# Mutating an antibody against a Spo0A homolog

The target is the stage 0 sporulation protein A homolog from Bacillota.

Target sequence: MNSEKKSQLKKILVVDDEDIIRDLMGEILTLLGYEPILCGSPVDSIQLYLERHDEISLIFIDMIMPEISGRQLFDEFMKIDPTKKVIVLSGYSMEHETQKLLEDGVSAFVQKPVSIKELSKIISENIG

Starting antibody, numbered sequentially along each chain: VH: EVKLEESGGGLVQPGGSMKLSCVASRFKFKFINMNWVRQSPEKGLEWVAQIRYESQDYATHYAESVKGRFTISRDDSKSSVYLQMNNLRAEDTGIYYCTGTTGLNWGQGTLVTVSA VL: DIVMTQAAPSVPVTPGESVSISCRSSKSVLSIDGFNFLYWFLQRPGQSPQLLIYRASDRESGVPDRFSGSGSGTAFTLRISRVEAEDVGVYYCMQELEGRWTFGAGTKLELK

Predicted starting complex, target first:
Amino acid sequence: MNSEKKSQLKKILVVDDEDIIRDLMGEILTLLGYEPILCGSPVDSIQLYLERHDEISLIFIDMIMPEISGRQLFDEFMKIDPTKKVIVLSGYSMEHETQKLLEDGVSAFVQKPVSIKELSKIISENIG
Amino acid sequence: EVKLEESGGGLVQPGGSMKLSCVASRFKFKFINMNWVRQSPEKGLEWVAQIRYESQDYATHYAESVKGRFTISRDDSKSSVYLQMNNLRAEDTGIYYCTGTTGLNWGQGTLVTVSA
Amino acid sequence: DIVMTQAAPSVPVTPGESVSISCRSSKSVLSIDGFNFLYWFLQRPGQSPQLLIYRASDRESGVPDRFSGSGSGTAFTLRISRVEAEDVGVYYCMQELEGRWTFGAGTKLELK
């Protein structure tokens, strides 16, 4: 793959405050042929999204993060650019909140721990 | 608004079989765990079965009272969940509801009467 | 299975009074993540169950703030302040630990 084709890779934003999960997502997304944009701070991700939303093809957000919940982050992202699809990463204990988000416009849900097979399927169904 | 609609209930003799259906609308059904819950005057609400969504391998769980006799299944392309009930007993009589994760949305129920 | 016990089968109440409905579980319903998988439902006469409280204390959207849930582990309480006529019905607690649901037998709230 030459550098010109690499610069055309679709960009996927990942917001997760846990370094290990965020780095794993980055490795998987790269393996699948996407360019990950990794953000460990949900508060900082709002500014990042404001500035770069035009470049972003798909968003992953974690449900539980310090300072700002996945629900709050989704709402802020929809205020900035509602045209981008959001996928939520969630644990079993957050099923109620995840169902409410799916009803309110979140595109898909991935239960942690994530797998390459599941991520590949969800991305192919949602990436624009 | 999310809507769930059960069907397939009726009168059946002990030992008989029946299949219930539930159709969801305005729902991202394929990401939702689905449950059947029944209600009788003697026992009130009683959970019957659950089927989880595709990423959890459509795993199923059953109440001990129905294990081996009832089978829950789903068809995500039709936004539907089913309950196949075999070897029915009088104590299976009741109103059968389908409901999603955490009981947020319920249908109106379908009546199953098991009587000789 | 985890047994859910609602000791009172019915509670008479006068409109405007406050009441509490108790629920106990045979095992802790506290998840490893620190959430109580305990739910309260109201079933009004002739209607399907309605979710009131999830995770023991979180009120579902649209549920009046006169409904509150409390408790942890094995003992839980639903409190209804300033009871209104529309609150009449059967209240069920339910646990959802590890995907297996069990309900209490219900507590009927009746107007005196």
């Amino acid at each position: 793959m030459n550098s010109e084709k690499k610069s055309q890779l679709k960009k996927i934003l990942v917001v997760d405050d846990e370094d290990i999960i965020r780095d794993l997502m980055g490795e998987i997304l790269t393996l699948l042929g996407y360019e990950p944009i990794l953000c460990g701070s949900p508060v900082d991700s709002i500014q990042l999204y404001l500035e770069r939303h035009d470049e972003i093809s798909l968003i992953f957000i974690d449900m539980i993060m310090p300072e700002i919940s996945g629900r709050q982050l989704f709402d802020e992202f929809m205020k900035i650019d509602p045209t981008k699809k959001v996928i939520v990463l969630s644990g079993y204990s957050m099923e109620h909140e995840t169902q409410k988000l799916l009803e309110d416009g979140v595109s898909a849900f991935v239960q942690k721990p994530v797998s390459i097979k599941e991520l590949s399927k969800i991305i192919s169904e949602n990436i624009g | 608004e999310v809507k769930l609609e059960e069907s397939g209930g009726g009168l059946v003799q002990p030992g008989g079989s029946m299949k219930l259906s539930c159709v969801a609308s305005r729902f991202k059904f394929k990401f939702i765990n689905m449950n059947w819950v029944r209600q009788s005057p003697e026992k009130g609400l009683e959970w019957v079965a659950q089927i989880r969504y595709e990423s959890q391998d459509y795993a199923t769980h059953y109440a001990e009272s129905v294990k081996g006799r009832f089978t829950i299944s789903r068809d995500d392309s039709k936004s539907s969940v089913y309950l196949q009930m075999n070897n029915l007993r009088a104590e299976d009589t009741g109103i059968y509801y389908c409901t999603g994760t955490t009981g947020l949305n319920w249908g109106q129920g379908t009546l199953v009467t098991v009587s000789a | 299975d985890i047994v859910m016990t609602q000791a009172a089968p019915s509670v008479p109440v006068t409109p405007g009074e406050s009441v509490s409905i108790s629920c106990r579980s045979s095992k802790s319903v506290l998840s490893i993540d620190g959430f109580n998988f305990l739910y309260w439902f109201l079933q009004r006469p002739g209607q399907s169950p309605q979710l009131l409280i999830y995770r023991a204390s979180d009120r579902e959207s649209g549920v009046p703030d006169r409904f509150s849930g409390s408790g942890s582990g094995t003992a839980f309480t639903l409190r209804i302040s300033r009871v209104e006529a529309e609150d009449v019905g059967v209240y069920y607690c339910m646990q959802e630990l590890e995907g297996r649901w069990t309900f209490g037998a219900g507590t009927k709230l009746e107007l005196k």

Nothing here is measured in a lab; the structures and the outcomes are all computed predictions.

## 1. VH Phe31 to Ser, Ile32 to Val and Arg52 to Gly

VH Phe31 rests against target Leu102, Ala108 and Ile122, VH Ile32 touches target Gln99, and VH Arg52 forms a salt bridge with target Glu95. Do these mutations cost us any binding?

Prediction: Yes, binding weakens, and the starting design remains the current lead. No reliable pose emerges. Giving up hydrophobic bulk and a charge pair together is the likely problem.

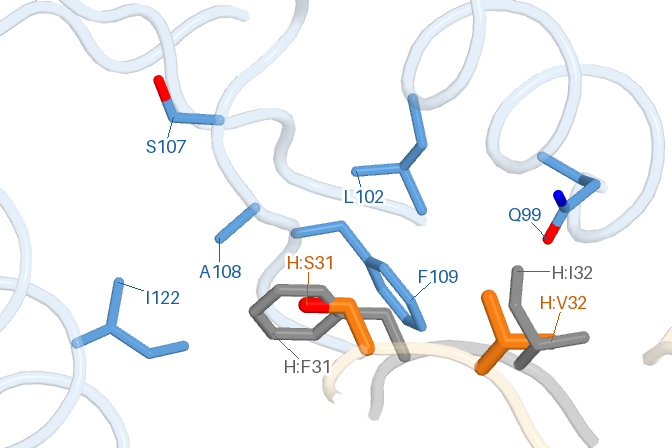
VH Phe31 to Ser and Ile32 to Val near target Gln99, Leu102 and Ala108, with old side chains gray, new ones orange and target residues blue. Only one of the repeated predictions is pictured each time, with dashes for its possible hydrogen bonds; the text counts only contacts that most of the models share.

## 2. VH Ile32 to Leu and Ser55 to Ala, VL Tyr54 to Ile

VH Ile32 touches target Gln99, VH Ser55 hydrogen-bonds to target Glu118, and the framework residue VL Tyr54 leans on target His96. True or false: this variant sacrifices some binding.

Prediction: False; it gains binding and becomes the current lead. All three positions keep their partners, although VH Ala55 cannot hydrogen-bond through its side chain. VH Thr102 also reaches target Glu95. The fit may be snugger, but no single mutation can take the credit.

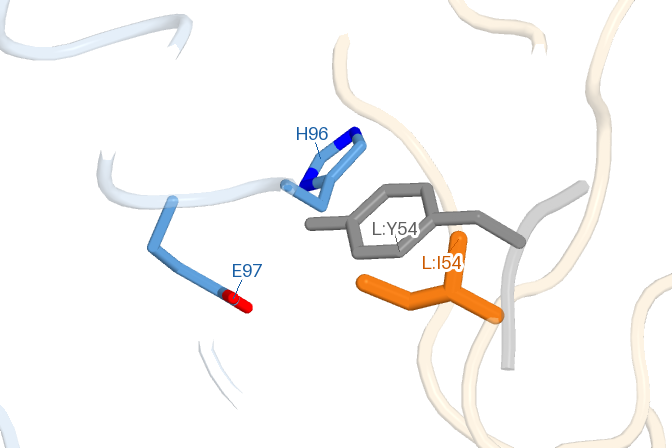
VL Tyr54 to Ile beside target His96 and Glu97.

## 3. VL Phe35 to His and Glu60 to Gly

VL Phe35 sits against target Ser93. VL Glu60 hydrogen-bonds to target His96 and forms a salt bridge with target Lys100. Would you keep this variant or drop it?

Prediction: Drop it; binding suffers. The complex has no dependable pose. Glycine cannot replace either carboxylate interaction, and the more polar histidine may pack less well.

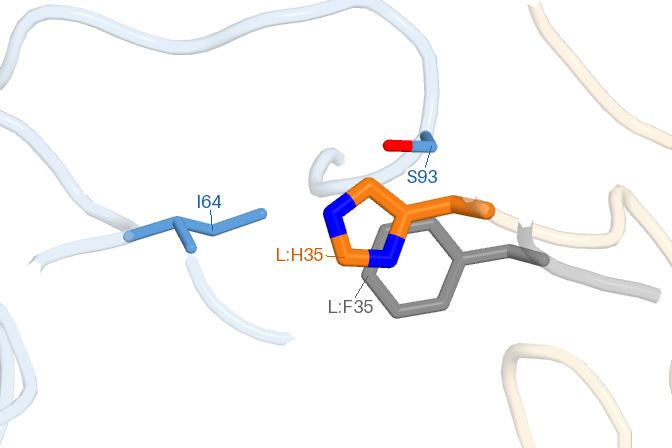
VL Phe35 to His near target Ile64 and Ser93.

## 4. VL Phe35 to Tyr and Glu60 to Asp

The same pair changes again, the ring on target Ser93 and the acid on target His96 and Lys100. Is binding worse or better?

Prediction: Neither; it is about the same, so the current lead stays. Both replacements reproduce the old contacts, suggesting that a six-membered ring and a negative charge matter more here than exact shape.

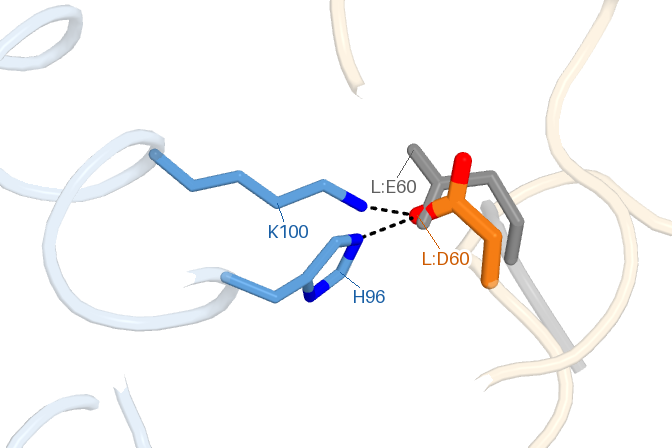
VL Glu60 to Asp with target His96 and Lys100.

## 5. VH Thr101 to Lys and Thr102 to His, VL Ile54 to Ser

In CDR-H3, both threonines touch target Glu95. VH Thr102 and VL Ile54 also contact target His96. Is binding diminished in this variant?

Prediction: Yes, greatly, and we drop it. The pose is uncertain. Lysine beside a glutamate looks appealing, but two larger residues may crowd the target helix while serine removes packing.

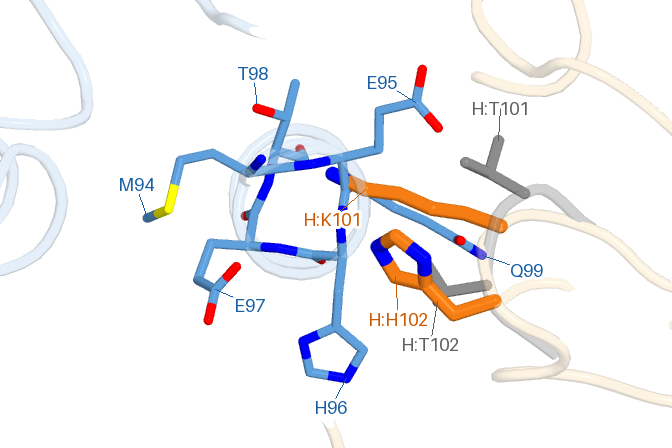
VH Thr101 to Lys and Thr102 to His, overlaid on the earlier pose near target Glu95, His96 and Gln99.

## 6. VH Gln56 to Asp and Thr101 to Asn, VL Phe35 to Tyr

VH Gln56 hydrogen-bonds to target Gln111, VH Thr101 touches target Glu95, and VL Phe35 covers target Ser93. How does affinity respond?

Prediction: Affinity increases, and all three mutations carry forward. VH Asn101 and Asn33 hydrogen-bond to target Glu95, and VH Thr102 to target Gln99. VL Tyr35 adds contact with target Met94, while VH Asp56 has no stable partner. The richer polar network along the helix plausibly outweighs that loss.

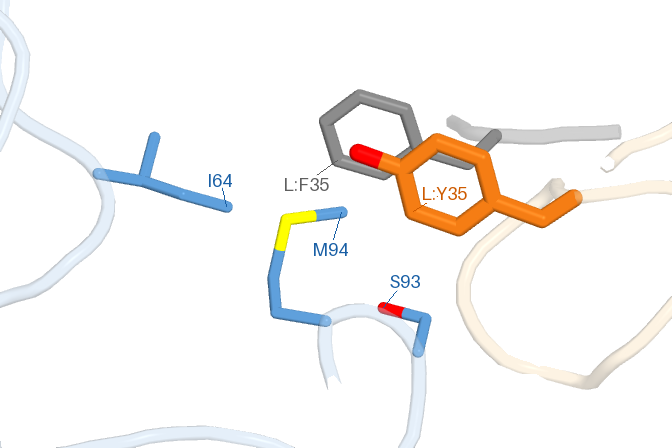
VL Phe35 to Tyr among target Ile64, Ser93 and Met94.

## 7. VL Asp33 to Asn, Arg55 to Leu and Glu60 to Asn

VL Asp33 grazes target Ser93. VL Arg55 hydrogen-bonds to that serine's backbone and pairs with target Glu97, while VL Glu60 holds target His96 and Lys100. Does removing these charges cost us binding?

Prediction: Yes, a great deal, so the current lead stands. The antibody adopts a different pose, with VL Asn33 bonding to target Glu18, VL Leu55 against target Ile21 and Leu24, and VL Asn60 brushing target Ile116. The lost salt bridges probably help anchor the original arrangement.

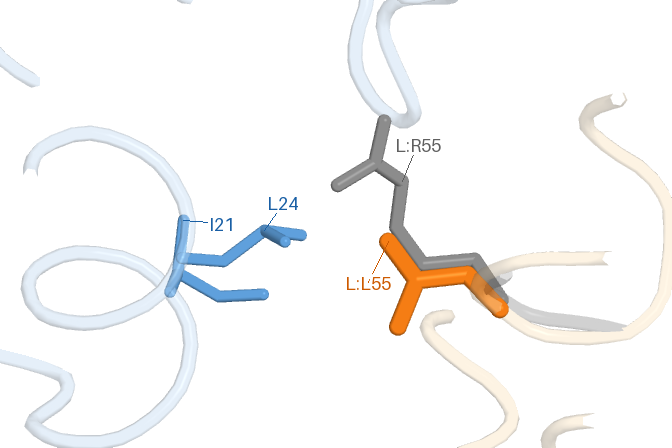
VL Arg55 to Leu near target Ile21 and Leu24, with the old binder overlaid on the new pose.

## 8. VL Ser31 to Asn and Ser61 to Gln

VL Ser31 has no consistent target contact, and VL Ser61 only skims target Lys100. True or false: these mutations weaken binding.

Prediction: False; binding improves, and this becomes the current lead. VL Asn31 and Asp33 now both hydrogen-bond to target Ser93, while VL Gln61 still only skims Lys100. A firmer grip on the Ser93 loop is the likely reason, though neither mutation is tried alone.

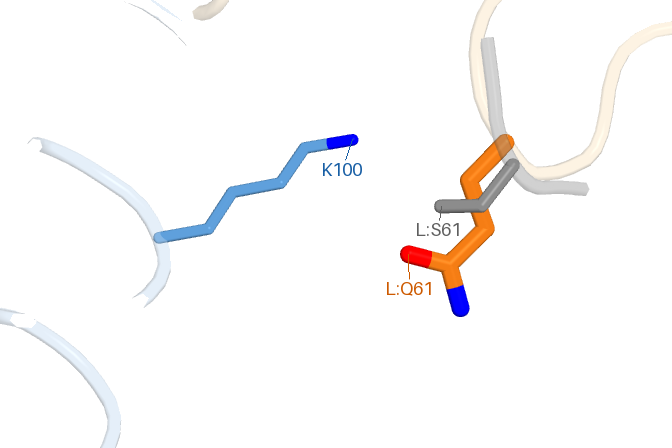
VL Ser61 to Gln beside target Lys100.

## 9. VH Phe27 to Glu, Phe31 to Ile and Tyr53 to Gln

VH Phe27 lies on target Gln99 and Glu103. VH Phe31 contacts target Leu102, Ala108, Phe109 and Ile122, and VH Tyr53 also meets Phe109. Keep or drop?

Prediction: Drop it; binding suffers badly. No convincing pose appears. Losing three rings likely strips away much of the packing, and VH Glu27 may repel target Glu103.

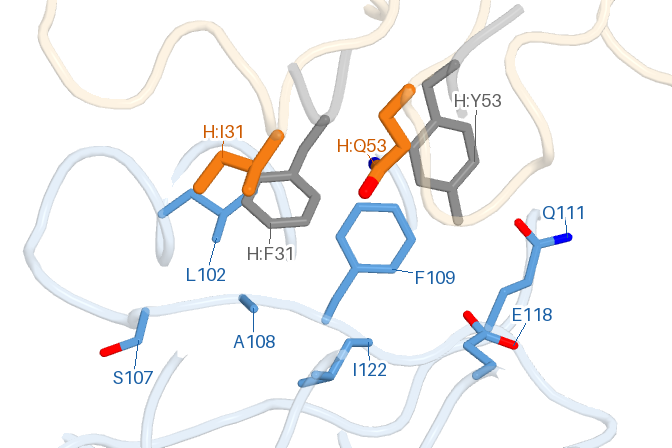
VH Phe31 to Ile and Tyr53 to Gln near target Leu102, Ala108 and Phe109.

## 10. VH Arg52 to Asn, VL Tyr35 to Pro and Ile54 to Lys

VH Arg52 now just brushes target Tyr92. VL Tyr35 covers target Ser93 and Met94, and VL Ile54 meets target His96. Is binding worse or better?

Prediction: Much worse, and the current lead stays. With the pose unresolved, we can only infer that proline may distort CDR-L1, or that lysine is a poor substitute for nonpolar packing on His96.

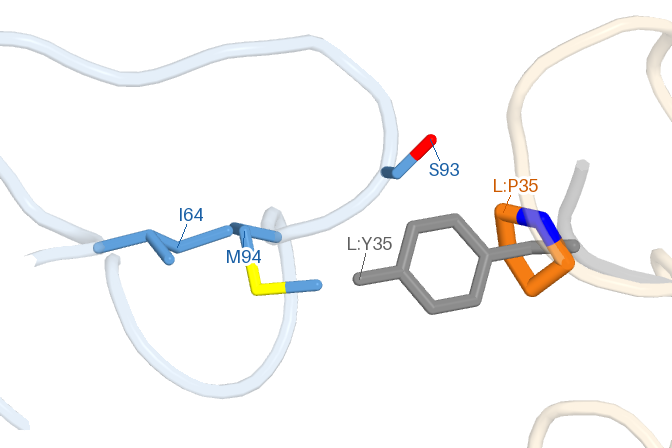
VL Tyr35 to Pro, overlaid on the earlier pose near target Ile64, Ser93 and Met94.

## 11. VH Lys30 to Arg and Asn33 to Gln

VH Lys30 forms a salt bridge with target Glu125, and VH Asn33 hydrogen-bonds to target Glu95. Do these substitutions diminish binding?

Prediction: No, they enhance it, and both join the current lead. Each keeps its interaction, though VH Arg30 sits near the like-charged target Lys121. Target Glu95 gains a salt bridge from VH Arg52 and a hydrogen bond from VH Tyr53, but loses its bond to VH Asn101. VH Val2 and Lys28 release target Glu103 and Leu102, respectively. The reorganization around Glu95 may explain the net gain.

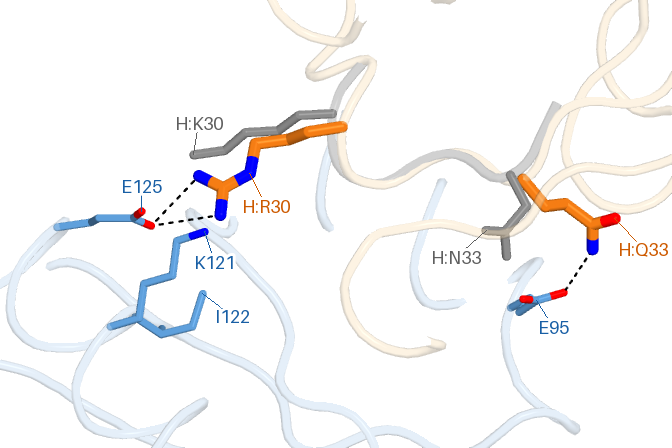
VH Lys30 to Arg and Asn33 to Gln with target Glu95, Lys121 and Glu125.

## 12. VH Leu104 to Asp, VL Phe37 to Tyr and Glu60 to Lys

VH Leu104 lightly touches target His96, Gln99 and Lys100. VL Phe37 rests on target Ser93, and VL Glu60 binds target His96 and Lys100. What happens to affinity?

Prediction: Affinity falls sharply, so we discard the variant. It finds no trustworthy pose. The charge reversal facing Lys100 is a natural suspect, since only aspartate has replaced VL Glu60 without a loss, but the other mutations may contribute.

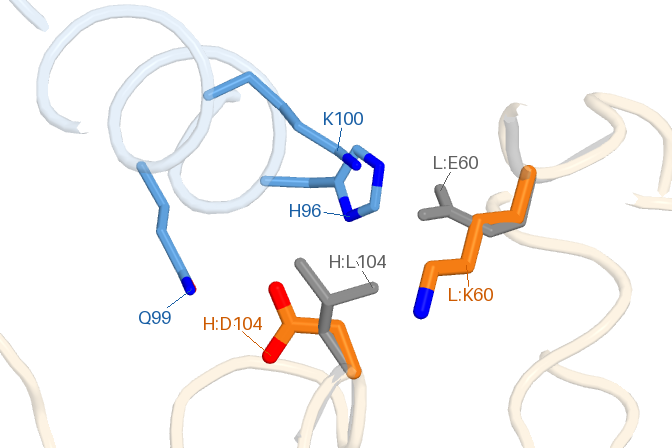
VH Leu104 to Asp and VL Glu60 to Lys, overlaid on the earlier pose near target His96, Gln99 and Lys100.

## 13. VH Phe27 to Lys, VL Asn31 to Ser

VH Phe27 spans target Gln99, Leu102 and Glu103, and VL Asn31 hydrogen-bonds to target Ser93. Is there a cost in binding?

Prediction: Yes, a large one, and the current lead holds. Neither new residue keeps a stable contact. VH Arg26 engages target Gln99 and Glu103 instead, while VH Tyr53, Asp56 and Asn101 lose contacts with target Glu95, Gln111 and Gln99, respectively. The new salt bridge to Glu103 apparently cannot offset the lost packing and hydrogen bonds.

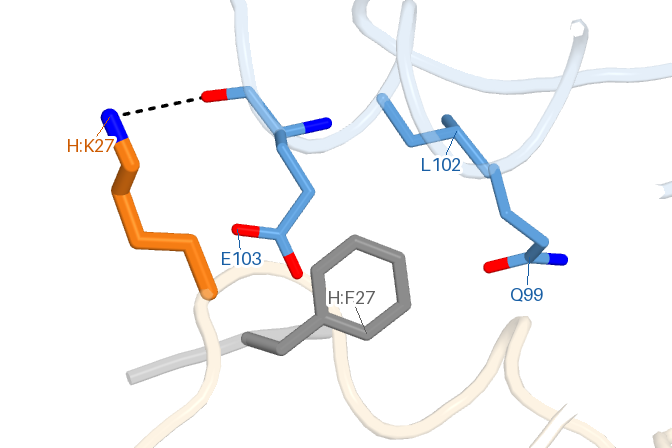
VH Phe27 to Lys beside target Gln99, Leu102 and Glu103.

## 14. VH Phe27 to Leu, VL Asn31 to Thr and Asp33 to Gly

VH Phe27 lies along target Gln99, Leu102 and Glu103, and both VL residues hydrogen-bond to target Ser93. True or false: this variant loses binding.

Prediction: True, by a wide margin, so we drop it. No clear pose forms. Leucine may cover the helix less well than a ring, and the Ser93 hydrogen bonds are probably disrupted too.

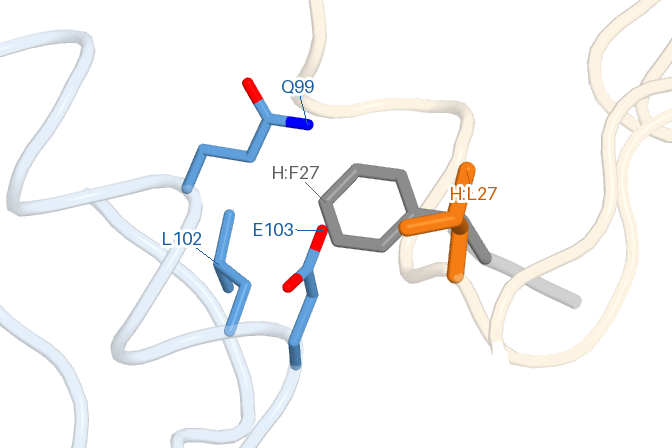
VH Phe27 to Leu against target Gln99, Leu102 and Glu103.

## 15. VH Phe31 to Leu, VL Tyr35 to Arg and Glu96 to Gln

VH Phe31 contacts target Leu102, Ala108 and Phe109, and VL Tyr35 covers target Ser93. VL Glu96 sits close to another acid, target Glu95. Would you keep this variant?

Prediction: Drop it; binding is far weaker. The pose is again unreliable. Neutralizing VL Glu96 could ease repulsion, but losing two aromatic contacts probably overwhelms any benefit.

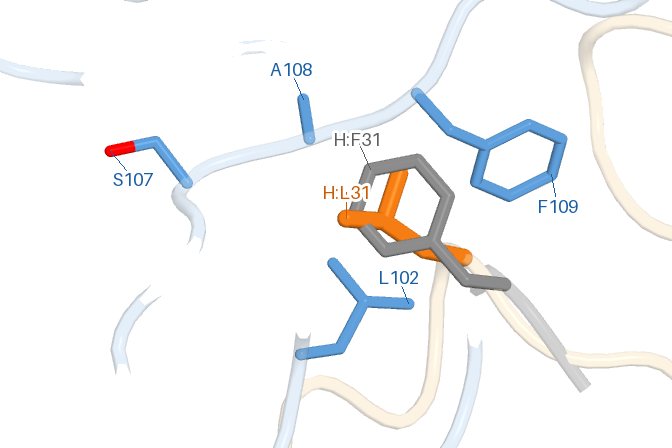
VH Phe31 to Leu near target Leu102, Ala108 and Phe109.

## What this target wants

The best design is variant 11, which also carries the mutations of variants 2, 6 and 8. It is predicted to bind far better than the starting antibody, with a confidently modelled interface.

Final sequence: VH: EVKLEESGGGLVQPGGSMKLSCVASRFKFRFLQMNWVRQSPEKGLEWVAQIRYEADDYATHYAESVKGRFTISRDDSKSSVYLQMNNLRAEDTGIYYCTGNTGLNWGQGTLVTVSA VL: DIVMTQAAPSVPVTPGESVSISCRSSKSVLNIDGYNFLYWFLQRPGQSPQLLIIRASDREQGVPDRFSGSGSGTAFTLRISRVEAEDVGVYYCMQELEGRWTFGAGTKLELK

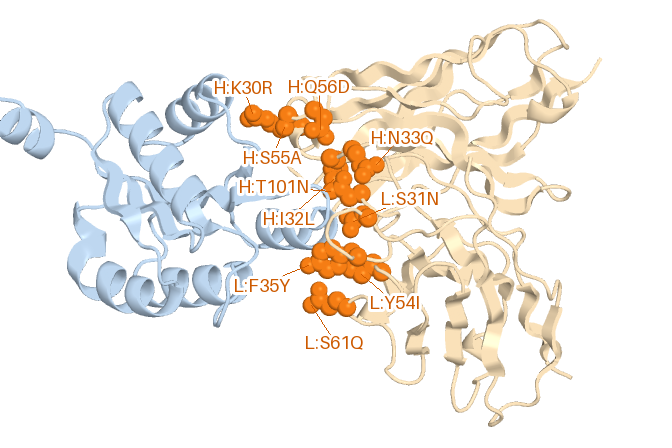
The final complex, with the target pale blue, the antibody pale orange and side chains that differ from the start as orange spheres.

The predictions favor aromatic packing: VH Phe27 along the target helix from Gln99 to Glu103, VH Phe31 on target Leu102, Ala108 and Phe109, and VH Tyr53 on Phe109. The target's Ser93 loop suits rings at VL 35 and 37, plus hydrogen bonds from VL Asn31 and Asp33. Target His96 accepts a nonpolar neighbor, VL Ile54.

They also favor matched charges: VH Arg52 with target Glu95, VL Arg55 with target Glu97, an acid at VL 60 with target Lys100, VH Glu54 with target Lys121, and a base at VH 30 with target Glu125. Amides add hydrogen bonds, from VH Gln33 to target Glu95 and from VH Asn101 to target Gln99.

Since mutations always come in groups here, individual roles remain inferences. Still, the predicted gains come from modest substitutions that mostly preserve contacts and add polar ones. The changes to avoid are removing the key rings, neutralizing or reversing paired charges, and crowding CDR-H3 with large side chains.